The starting design was a 113-residue nanobody directed against a glutathione peroxidase from Agaricales.

Target sequence: MFPRALYSRLPLHRPRPSSSSFVLSASFFASLFHIQPAASMSVKELVDSAIAENKIAIFSKSWCPYSKKAKALFAEEFPQVQTTIFELDERDDGSAIQEYLLKVSGQRTVPNIFVNGQHVGGSDDVRASFNQGKLAQLVNA

Starting nanobody: QVQLQESGGGLVQAGGSLRLSCAASGNDISVYSNGWYRQAPGKEREFVAAIHAGGTKRYADSVKGRFTISRDNAKNTVYLQMNSLKPEDTAVYYCASGLIGYWGQGTQVTVSS

Predicted structure:
Amino acid sequence: MFPRALYSRLPLHRPRPSSSSFVLSASFFASLFHIQPAASMSVKELVDSAIAENKIAIFSKSWCPYSKKAKALFAEEFPQVQTTIFELDERDDGSAIQEYLLKVSGQRTVPNIFVNGQHVGGSDDVRASFNQGKLAQLVNA
Amino acid sequence: QVQLQESGGGLVQAGGSLRLSCAASGNDISVYSNGWYRQAPGKEREFVAAIHAGGTKRYADSVKGRFTISRDNAKNTVYLQMNSLKPEDTAVYYCASGLIGYWGQGTQVTVSS
């Protein structure tokens, strides 16, 4: 009666299963039962939430030199403000996120930077905004 | 509170031009990213153009070379100059400050054959 795991002979009755097991084996049934995905957050919901709920959101790739430059700028110049980073190369949905960002911002490239819900742009854009004193105004807004 | 008001839409013949305006209040547009989006009947809202705080301009491929985004910081106003208009440009045009931020009410652009 107790599984074991797996288990065993069957029947019993009622079954069982040796069958099967198998009885239809527990593994087979569990597979079928677990294949149905639960509802998941869409890429739109994920990105919109990331932008809305974080003062500084950077969509990045961990290997990208321009992404590293943007992260360094925020770390050095705004150390008191948390920067939230989404490494798209480390996510299964990374390409879908880039496509959505292109659709809503006109920018596919990384770094793709948002501050206070505003699209700042890429590495050159954030450097220009900083050099003009505008980035600080946006961060502190 | 930030408010955005679009104007300048209307009916125009194909090949014609329109200039849309977006007057902003409650923020300094030179600090913010400003954009134009459009939505045709039965379609999703799509990106048209943006001007970033640093001055970079971005355009959807379908409008490159025909549309020009600009801003006048003294008037706190963003513009979209639309030239060589096509029937496919028919839509409600929205001004926006940030993706999730502030949106205007929209202005209708209708391009007839």
């Amino acid at each position: 009666m107790f599984p074991r795991a797996l288990y065993s002979r069957l029947p019993l009755h009622r079954p069982r299963p040796s069958s099967s097991s198998f009885v239809l084996s527990a593994s087979f049934f569990a597979s079928l039962f677990h294949i149905q995905p639960a509802a998941s957050m869409s890429v739109k919901e994920l990105v919109d939430s990331a932008i809305a709920e974080n003062k500084i959101a950077i969509f990045s790739k961990s290997w990208c030199p321009y992404s590293k430059k943007a992260k360094a700028l925020f770390a050095e110049e705004f150390p008191q403000v948390q920067t939230t980073i989404f490494e798209l190369d480390e996510r299964d949905d990374g390409s879908a996120i880039q496509e959505y960002l292109l659709k809503v911002s006109g920018q596919r490239t990384v770094p793709n930077i948002f501050v206070n819900g505003q699209h700042v742009g890429g590495s050159d854009d954030v450097r220009a905004s900083f050099n003009q004193g505008k980035l600080a105004q946006l961060v502190n807004a | 509170q930030v408010q955005l008001q679009e104007s300048g839409g209307g009916l125009v013949q194909a090949g014609g031009s329109l200039r849309l305006s977006c007057a902003a209040s409650g923020n300094d547009i030179s600090v913010y990213s400003n954009g134009w989006y459009r939505q045709a009947p039965g379609k999703e809202r799509e990106f048209v153009a943006a001007i970033h705080a640093g001055g970079t301009k971005r355009y959807a491929d379908s409008v490159k070379g025909r549309f020009t985004i600009s801003r006048d910081n003294a008037k706190n106003t963003v513009y979209l100059q639309m030239n060589s208009l096509k029937p496919e440009d028919t839509a409600v045009y929205y001004c926006a400050s940030g993706l999730i931020g502030y949106w205007g009410q929209g202005t209708q652009v209708t391009v007839s054959s």

All structures and binding outcomes were computational predictions, and none was measured. Residues are numbered sequentially along each chain, not by an antibody convention.

The nanobody sat across the target strand running from Q118 to G121, contacting it through Y32 and S33 of CDR1, H52 of CDR2, and S97 and G98 of CDR3. Around this strand, binder V31 lay against target Q137 and L138, while binder L99 and I100 reached the helices bearing target V104 and I51. Binder E44 and R58 formed salt bridges with target K103 and D125, respectively. This design served as the first baseline.

## Candidate 1: S33N/G98T

Once S33N/G98T was introduced, the predicted interaction with the target was severely undermined. In the baseline, binder S33 rested against target H119 and hydrogen-bonded to its backbone, while the backbone of binder G98 bonded to target Q118. The candidate could not be placed reliably on the target. Both substitutions added bulk beside the strand, so crowding was plausible, but neither could be blamed individually. The pair was discarded.

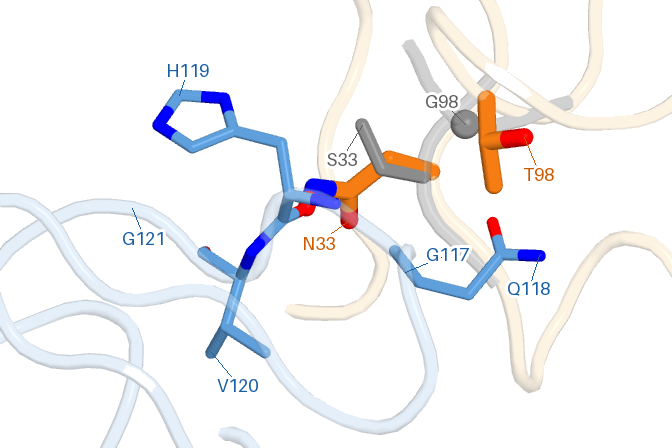
S33N/G98T near target G117 to G121, with old side chains in gray, new ones in orange and target residues in blue. Only one of the repeated predictions is pictured each time, with dashes for its possible hydrogen bonds; a bond that most other predictions lack is treated as absent in the text.

## Candidate 2: Y32W/H52L

Following Y32W/H52L, the complex showed improved predicted binding. Binder W32 kept the tyrosine's contact with target Q118, though not that with L138 in this model. Binder L52 gave up the histidine's hydrogen bond to target H119 but still lay against H119 and V120, a surface that can suit a nonpolar side chain. Elsewhere, binder S33 gained hydrogen bonds to target Q118, and binder L99 reached target F114. The contributions of the substitutions could not be separated, and both entered the baseline.

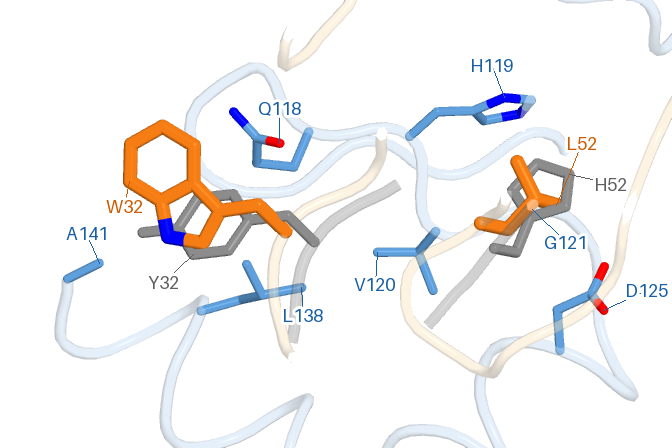
Y32W/H52L with target Q118, H119, V120 and L138.

## Candidate 3: V31A/G98A

Benchmarked against the baseline, V31A/G98A ranked far lower for predicted binding. Binder V31 had nestled against target K134, Q137 and L138, and the backbone of binder G98 had bonded to target Q118. No dependable binding arrangement emerged for the candidate. Reduced packing at position 31, loss of glycine's backbone freedom at 98, or both might have been responsible. Neither substitution was kept.

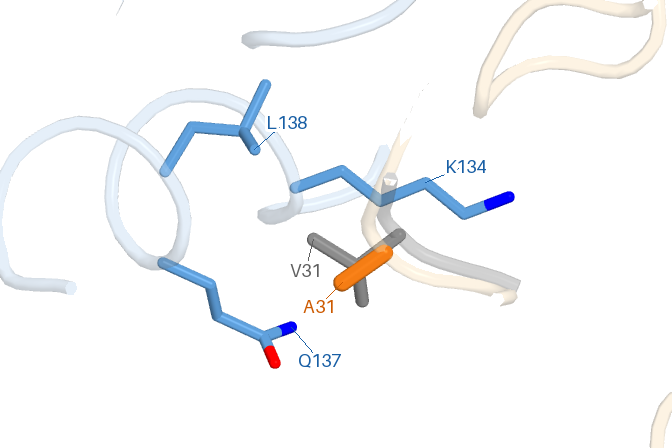
V31A laid onto the earlier design's pose, beside target K134, Q137 and L138.

## Candidate 4: G98Q

The main finding for G98Q was that it weakened the modelled interaction. Binder Q98 made contact with target G117 and Q118, but the glycine's backbone hydrogen bond to Q118 disappeared, as did the backbone bond between binder L99 and target G117. Glycine probably allowed CDR3 to adopt a shape that supported these bonds. That reading also fitted the threonine and alanine candidates, although each carried a second substitution. G98 was retained.

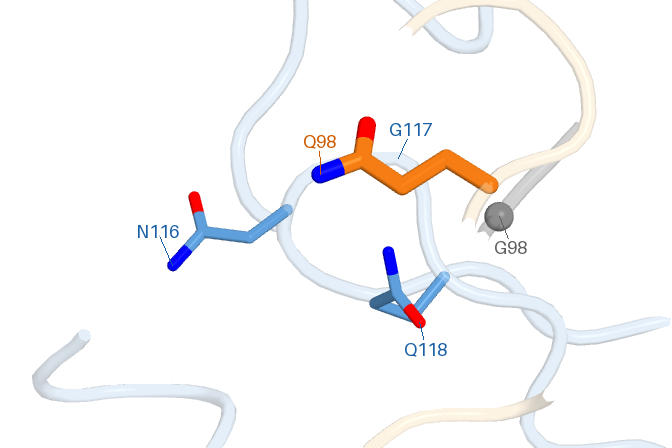
G98Q beside target N116, G117 and Q118.

## Candidate 5: R58Y

For the R58Y variant, the interface was predicted to bind far worse. Binder R58, in CDR2, had lain against target Q107, hydrogen-bonded to it and formed a salt bridge with target D125. With tyrosine, the nanobody's placement became uncertain. A neutral, rigid ring cannot reproduce arginine's charge pairing or flexible reach, which likely accounted for the decline. The baseline kept R58.

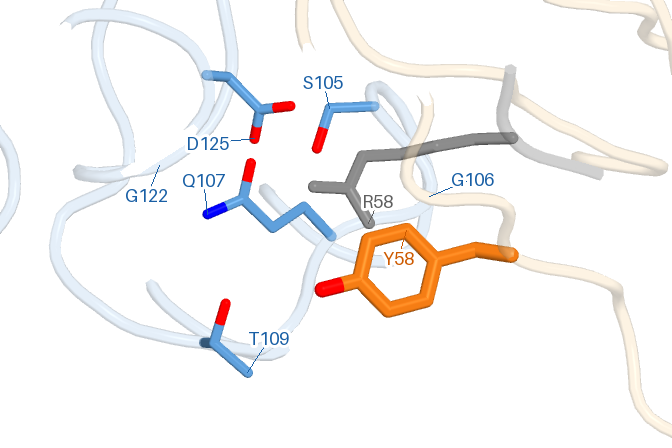
R58Y among target residues including G106, Q107 and D125.

## Candidate 6: W32Q

W32Q was predicted to weaken binding greatly. Like the tryptophan, binder Q32 touched target Q118, but the nanobody shifted. Binder S33 gained hydrogen bonds to target H119, and binder L52 met target D125. However, binder S30 and S33 lost their backbone bonds to target K134 and Q118, respectively, and binder V31 left target Q137. The broad ring may have held CDR1 in place in a way that a flexible polar side chain could not. The substitution was dropped.

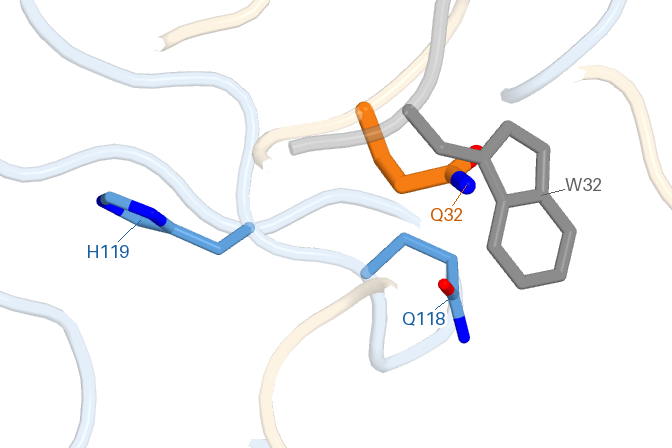
W32Q beside target Q118 and H119, with the old binder laid onto the new pose.

## Candidate 7: W32L

Once W32L was made, the computed interaction was sharply weakened. Binder L32 kept the contact with target Q118 and added L138, yet the nanobody moved again, with the same losses at binder S30, V31 and S33. New contacts, including a salt bridge from binder D28 to target K134, did not compensate. Because tyrosine and tryptophan both supported the original seating, position 32 appeared to need a large aromatic ring, with hydrophobicity alone insufficient. W32 remained.

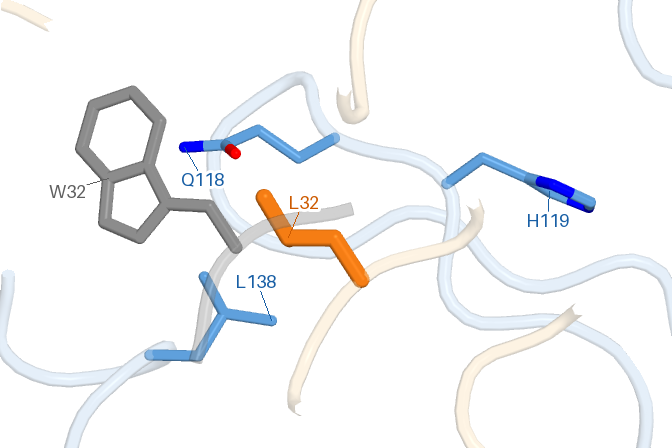
W32L with target Q118, H119 and L138.

## Candidate 8: T56S

Following T56S, the modelled complex showed improved binding. Serine kept the hydrogen bond from this CDR2 position to target D125 while shedding threonine's methyl group. Nearby, binder A53 gained a backbone-to-backbone hydrogen bond with target H119 and a contact with V120. The smaller side chain may have let the loop settle closer to the strand. T56S was carried forward.

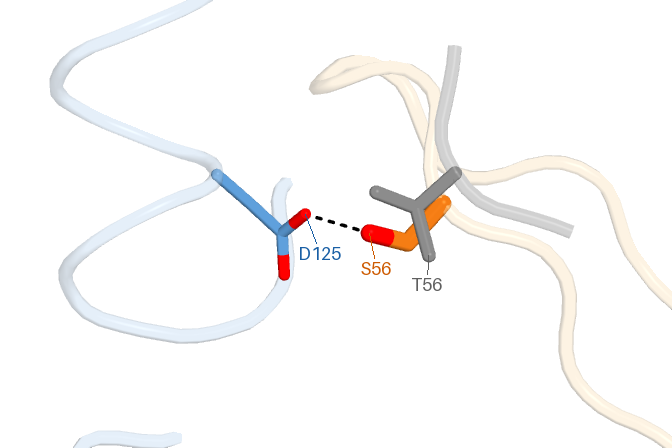
T56S beside target D125.

## Candidate 9: A53V

Compared with the updated baseline, A53V ranked higher for predicted binding. Binder V53 preserved the alanine's backbone bond to target H119 and its contact with V120, and extended to target K134 and L138. The branched side chain probably filled nonpolar space between strand and helix, where lysine's aliphatic stem can also offer a packing surface. The backbone of neighbouring binder G54 gained hydrogen bonds to target S129 and Q132. A53V joined the baseline.

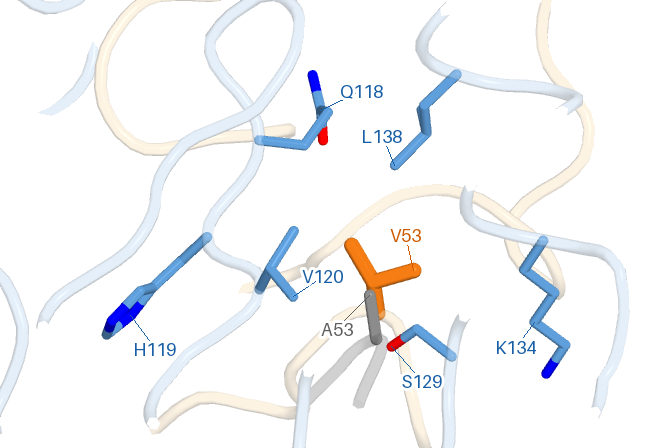
A53V among target residues including H119, V120, K134 and L138.

## Candidate 10: V31T

The finding for V31T was that it left the predicted interaction essentially as it was. Binder V31 had rested on target Q137 and L138, whereas the similarly shaped but more polar threonine only grazed these residues and K134. Close nonpolar packing here therefore seemed to contribute little in this background. The baseline kept V31.

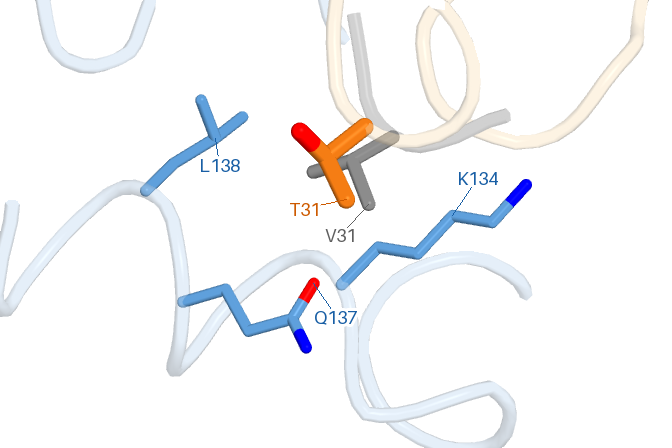
V31T beside target K134, Q137 and L138.

## Candidate 11: S33N

For S33N alone, the modelled interface bound far worse. Binder S33 had hydrogen-bonded to target Q118 and to the backbone of H119. Asparagine touched Q118 and kept the backbone bond to it, but lost the side-chain bonds and the contact with H119. The nanobody shifted, separating binder G54 from target S129 and binder I100 from target I51.

Serine's short hydroxyl apparently fitted a spacing that the longer amide could not. S33N might thus have sufficed to impair the first candidate, although the background differed. It was not adopted.

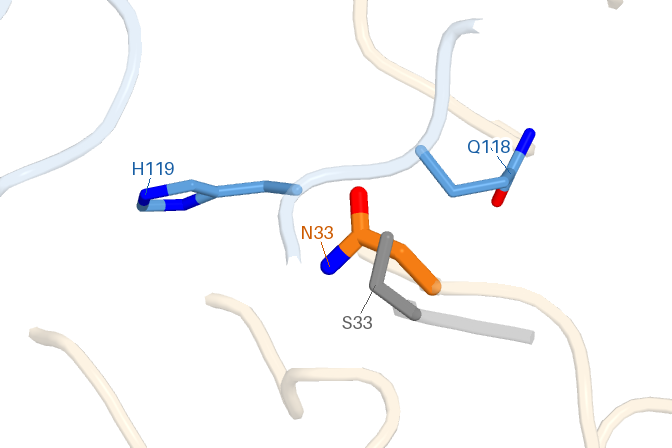
S33N beside target Q118 and H119.

## Candidate 12: L99M

L99M was predicted to leave binding about the same. Binder L99 lay against target I51, V104 and F114 and shared a backbone hydrogen bond with G117. Methionine preserved all of these and also touched target S105, G117 and H119, while binder I100 exchanged its contact with target D48 for G117. This largely hydrophobic patch seemed to accept either side chain, and the wider contact brought no evident benefit. L99 stayed in the baseline.

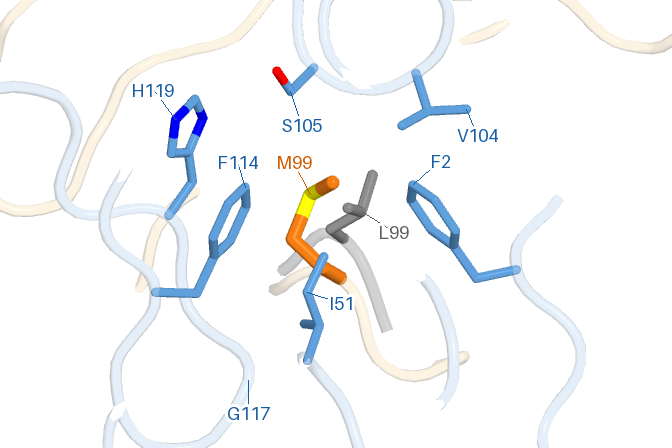
L99M among target residues including I51, V104, F114 and G117.

## Candidate 13: G54T

Once G54T was introduced, the predicted interaction was greatly impaired. Binder T54 hydrogen-bonded to target D125 and pressed against D125, A128 and S129. However, the glycine's backbone bonds to target S129 and Q132 were lost, and binder L52 came away from target V120. A branched side chain probably disturbed the close fit of CDR2 against the helix. G54 was retained.

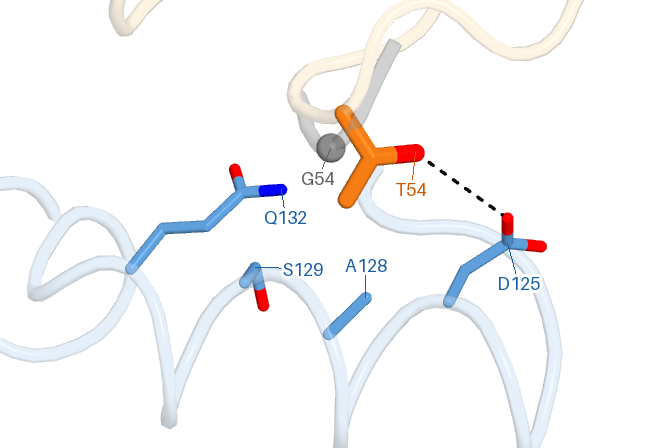
G54T with target D125, A128, S129 and Q132.

## Candidate 14: I100V

Following I100V, the complex showed essentially unchanged predicted binding. Although smaller by one carbon, binder V100 met the same target residues as isoleucine, namely D48, I51 and A52. The extra carbon therefore appeared dispensable on this helical surface. The baseline was left as it was.

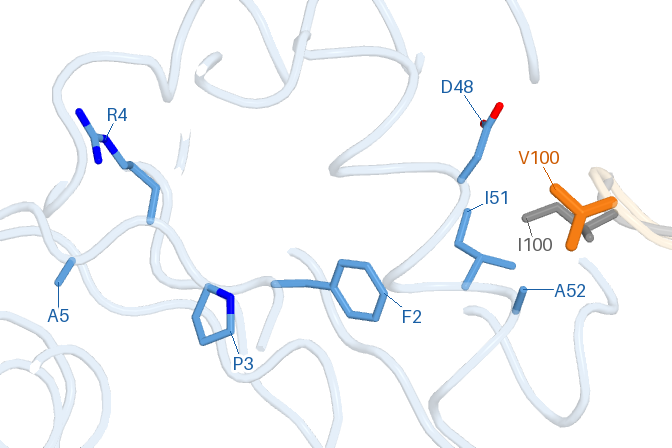
I100V near target D48, I51, A52 and F2 to A5.

## Candidate 15: I100L

Benchmarked against the baseline, I100L ranked about equally for computed binding. Binder L100 kept the isoleucine's contact with target D48 but lost I51 and A52. The contacts did not explain why this cost nothing, though together with the valine result it suggested a position tolerant of different aliphatic shapes. I100 was kept.

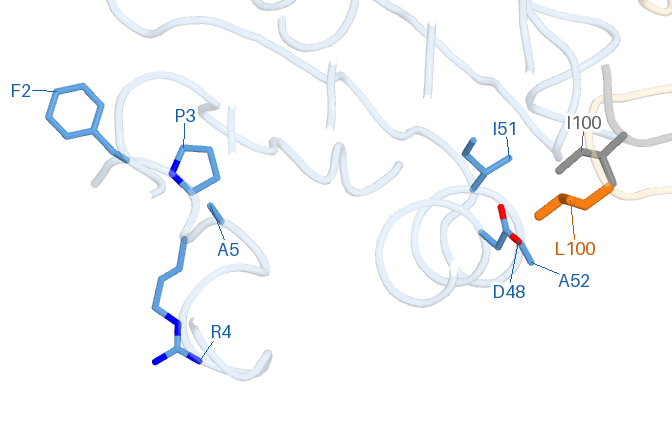
I100L near target D48, I51, A52 and F2 to A5.

## Final design and target preferences

The best design carried Y32W/H52L/A53V/T56S. It ranked far above the starting nanobody for predicted binding, and its interface was modelled with confidence.

Final nanobody: QVQLQESGGGLVQAGGSLRLSCAASGNDISVWSNGWYRQAPGKEREFVAAILVGGSKRYADSVKGRFTISRDNAKNTVYLQMNSLKPEDTAVYYCASGLIGYWGQGTQVTVSS

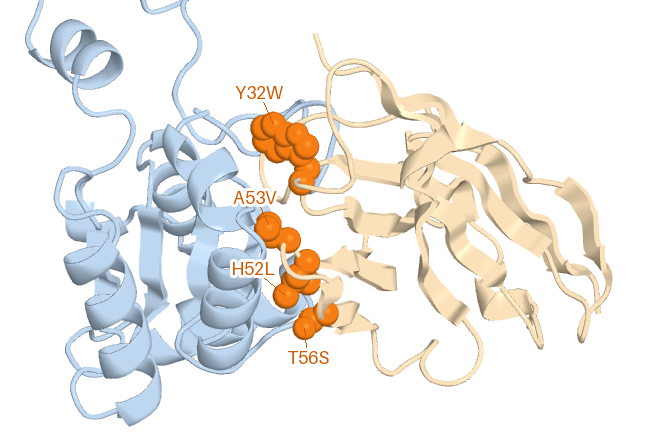
The final complex, with the target in pale blue, the binder in pale orange and the side chains of Y32W/H52L/A53V/T56S as orange spheres.

The predictions favored a binder that hydrogen-bonded closely along target G117 to H119, with nonpolar packing on either side. In CDR1, this meant a large aromatic residue at 32, against target Q118 and, in the final model, L138, together with serine at 33. In CDR2, it meant valine at 53 to span target V120 and L138, serine at 56 to bond with target D125, and arginine at 58 to pair with the same aspartate. Leucine at binder position 52 belonged to the favored design but was introduced only alongside W32.

Glycine was favored at binder positions 54 and 98, where the backbone itself bonded to the target. Positions 31, 99 and 100 accepted conservative single substitutions without predicted gain. The predictions argued against replacing those glycines, enlarging binder S33 to asparagine, removing the ring at 32 or exchanging binder R58 for tyrosine. New side-chain contacts did not make up for lost backbone hydrogen bonds in these models.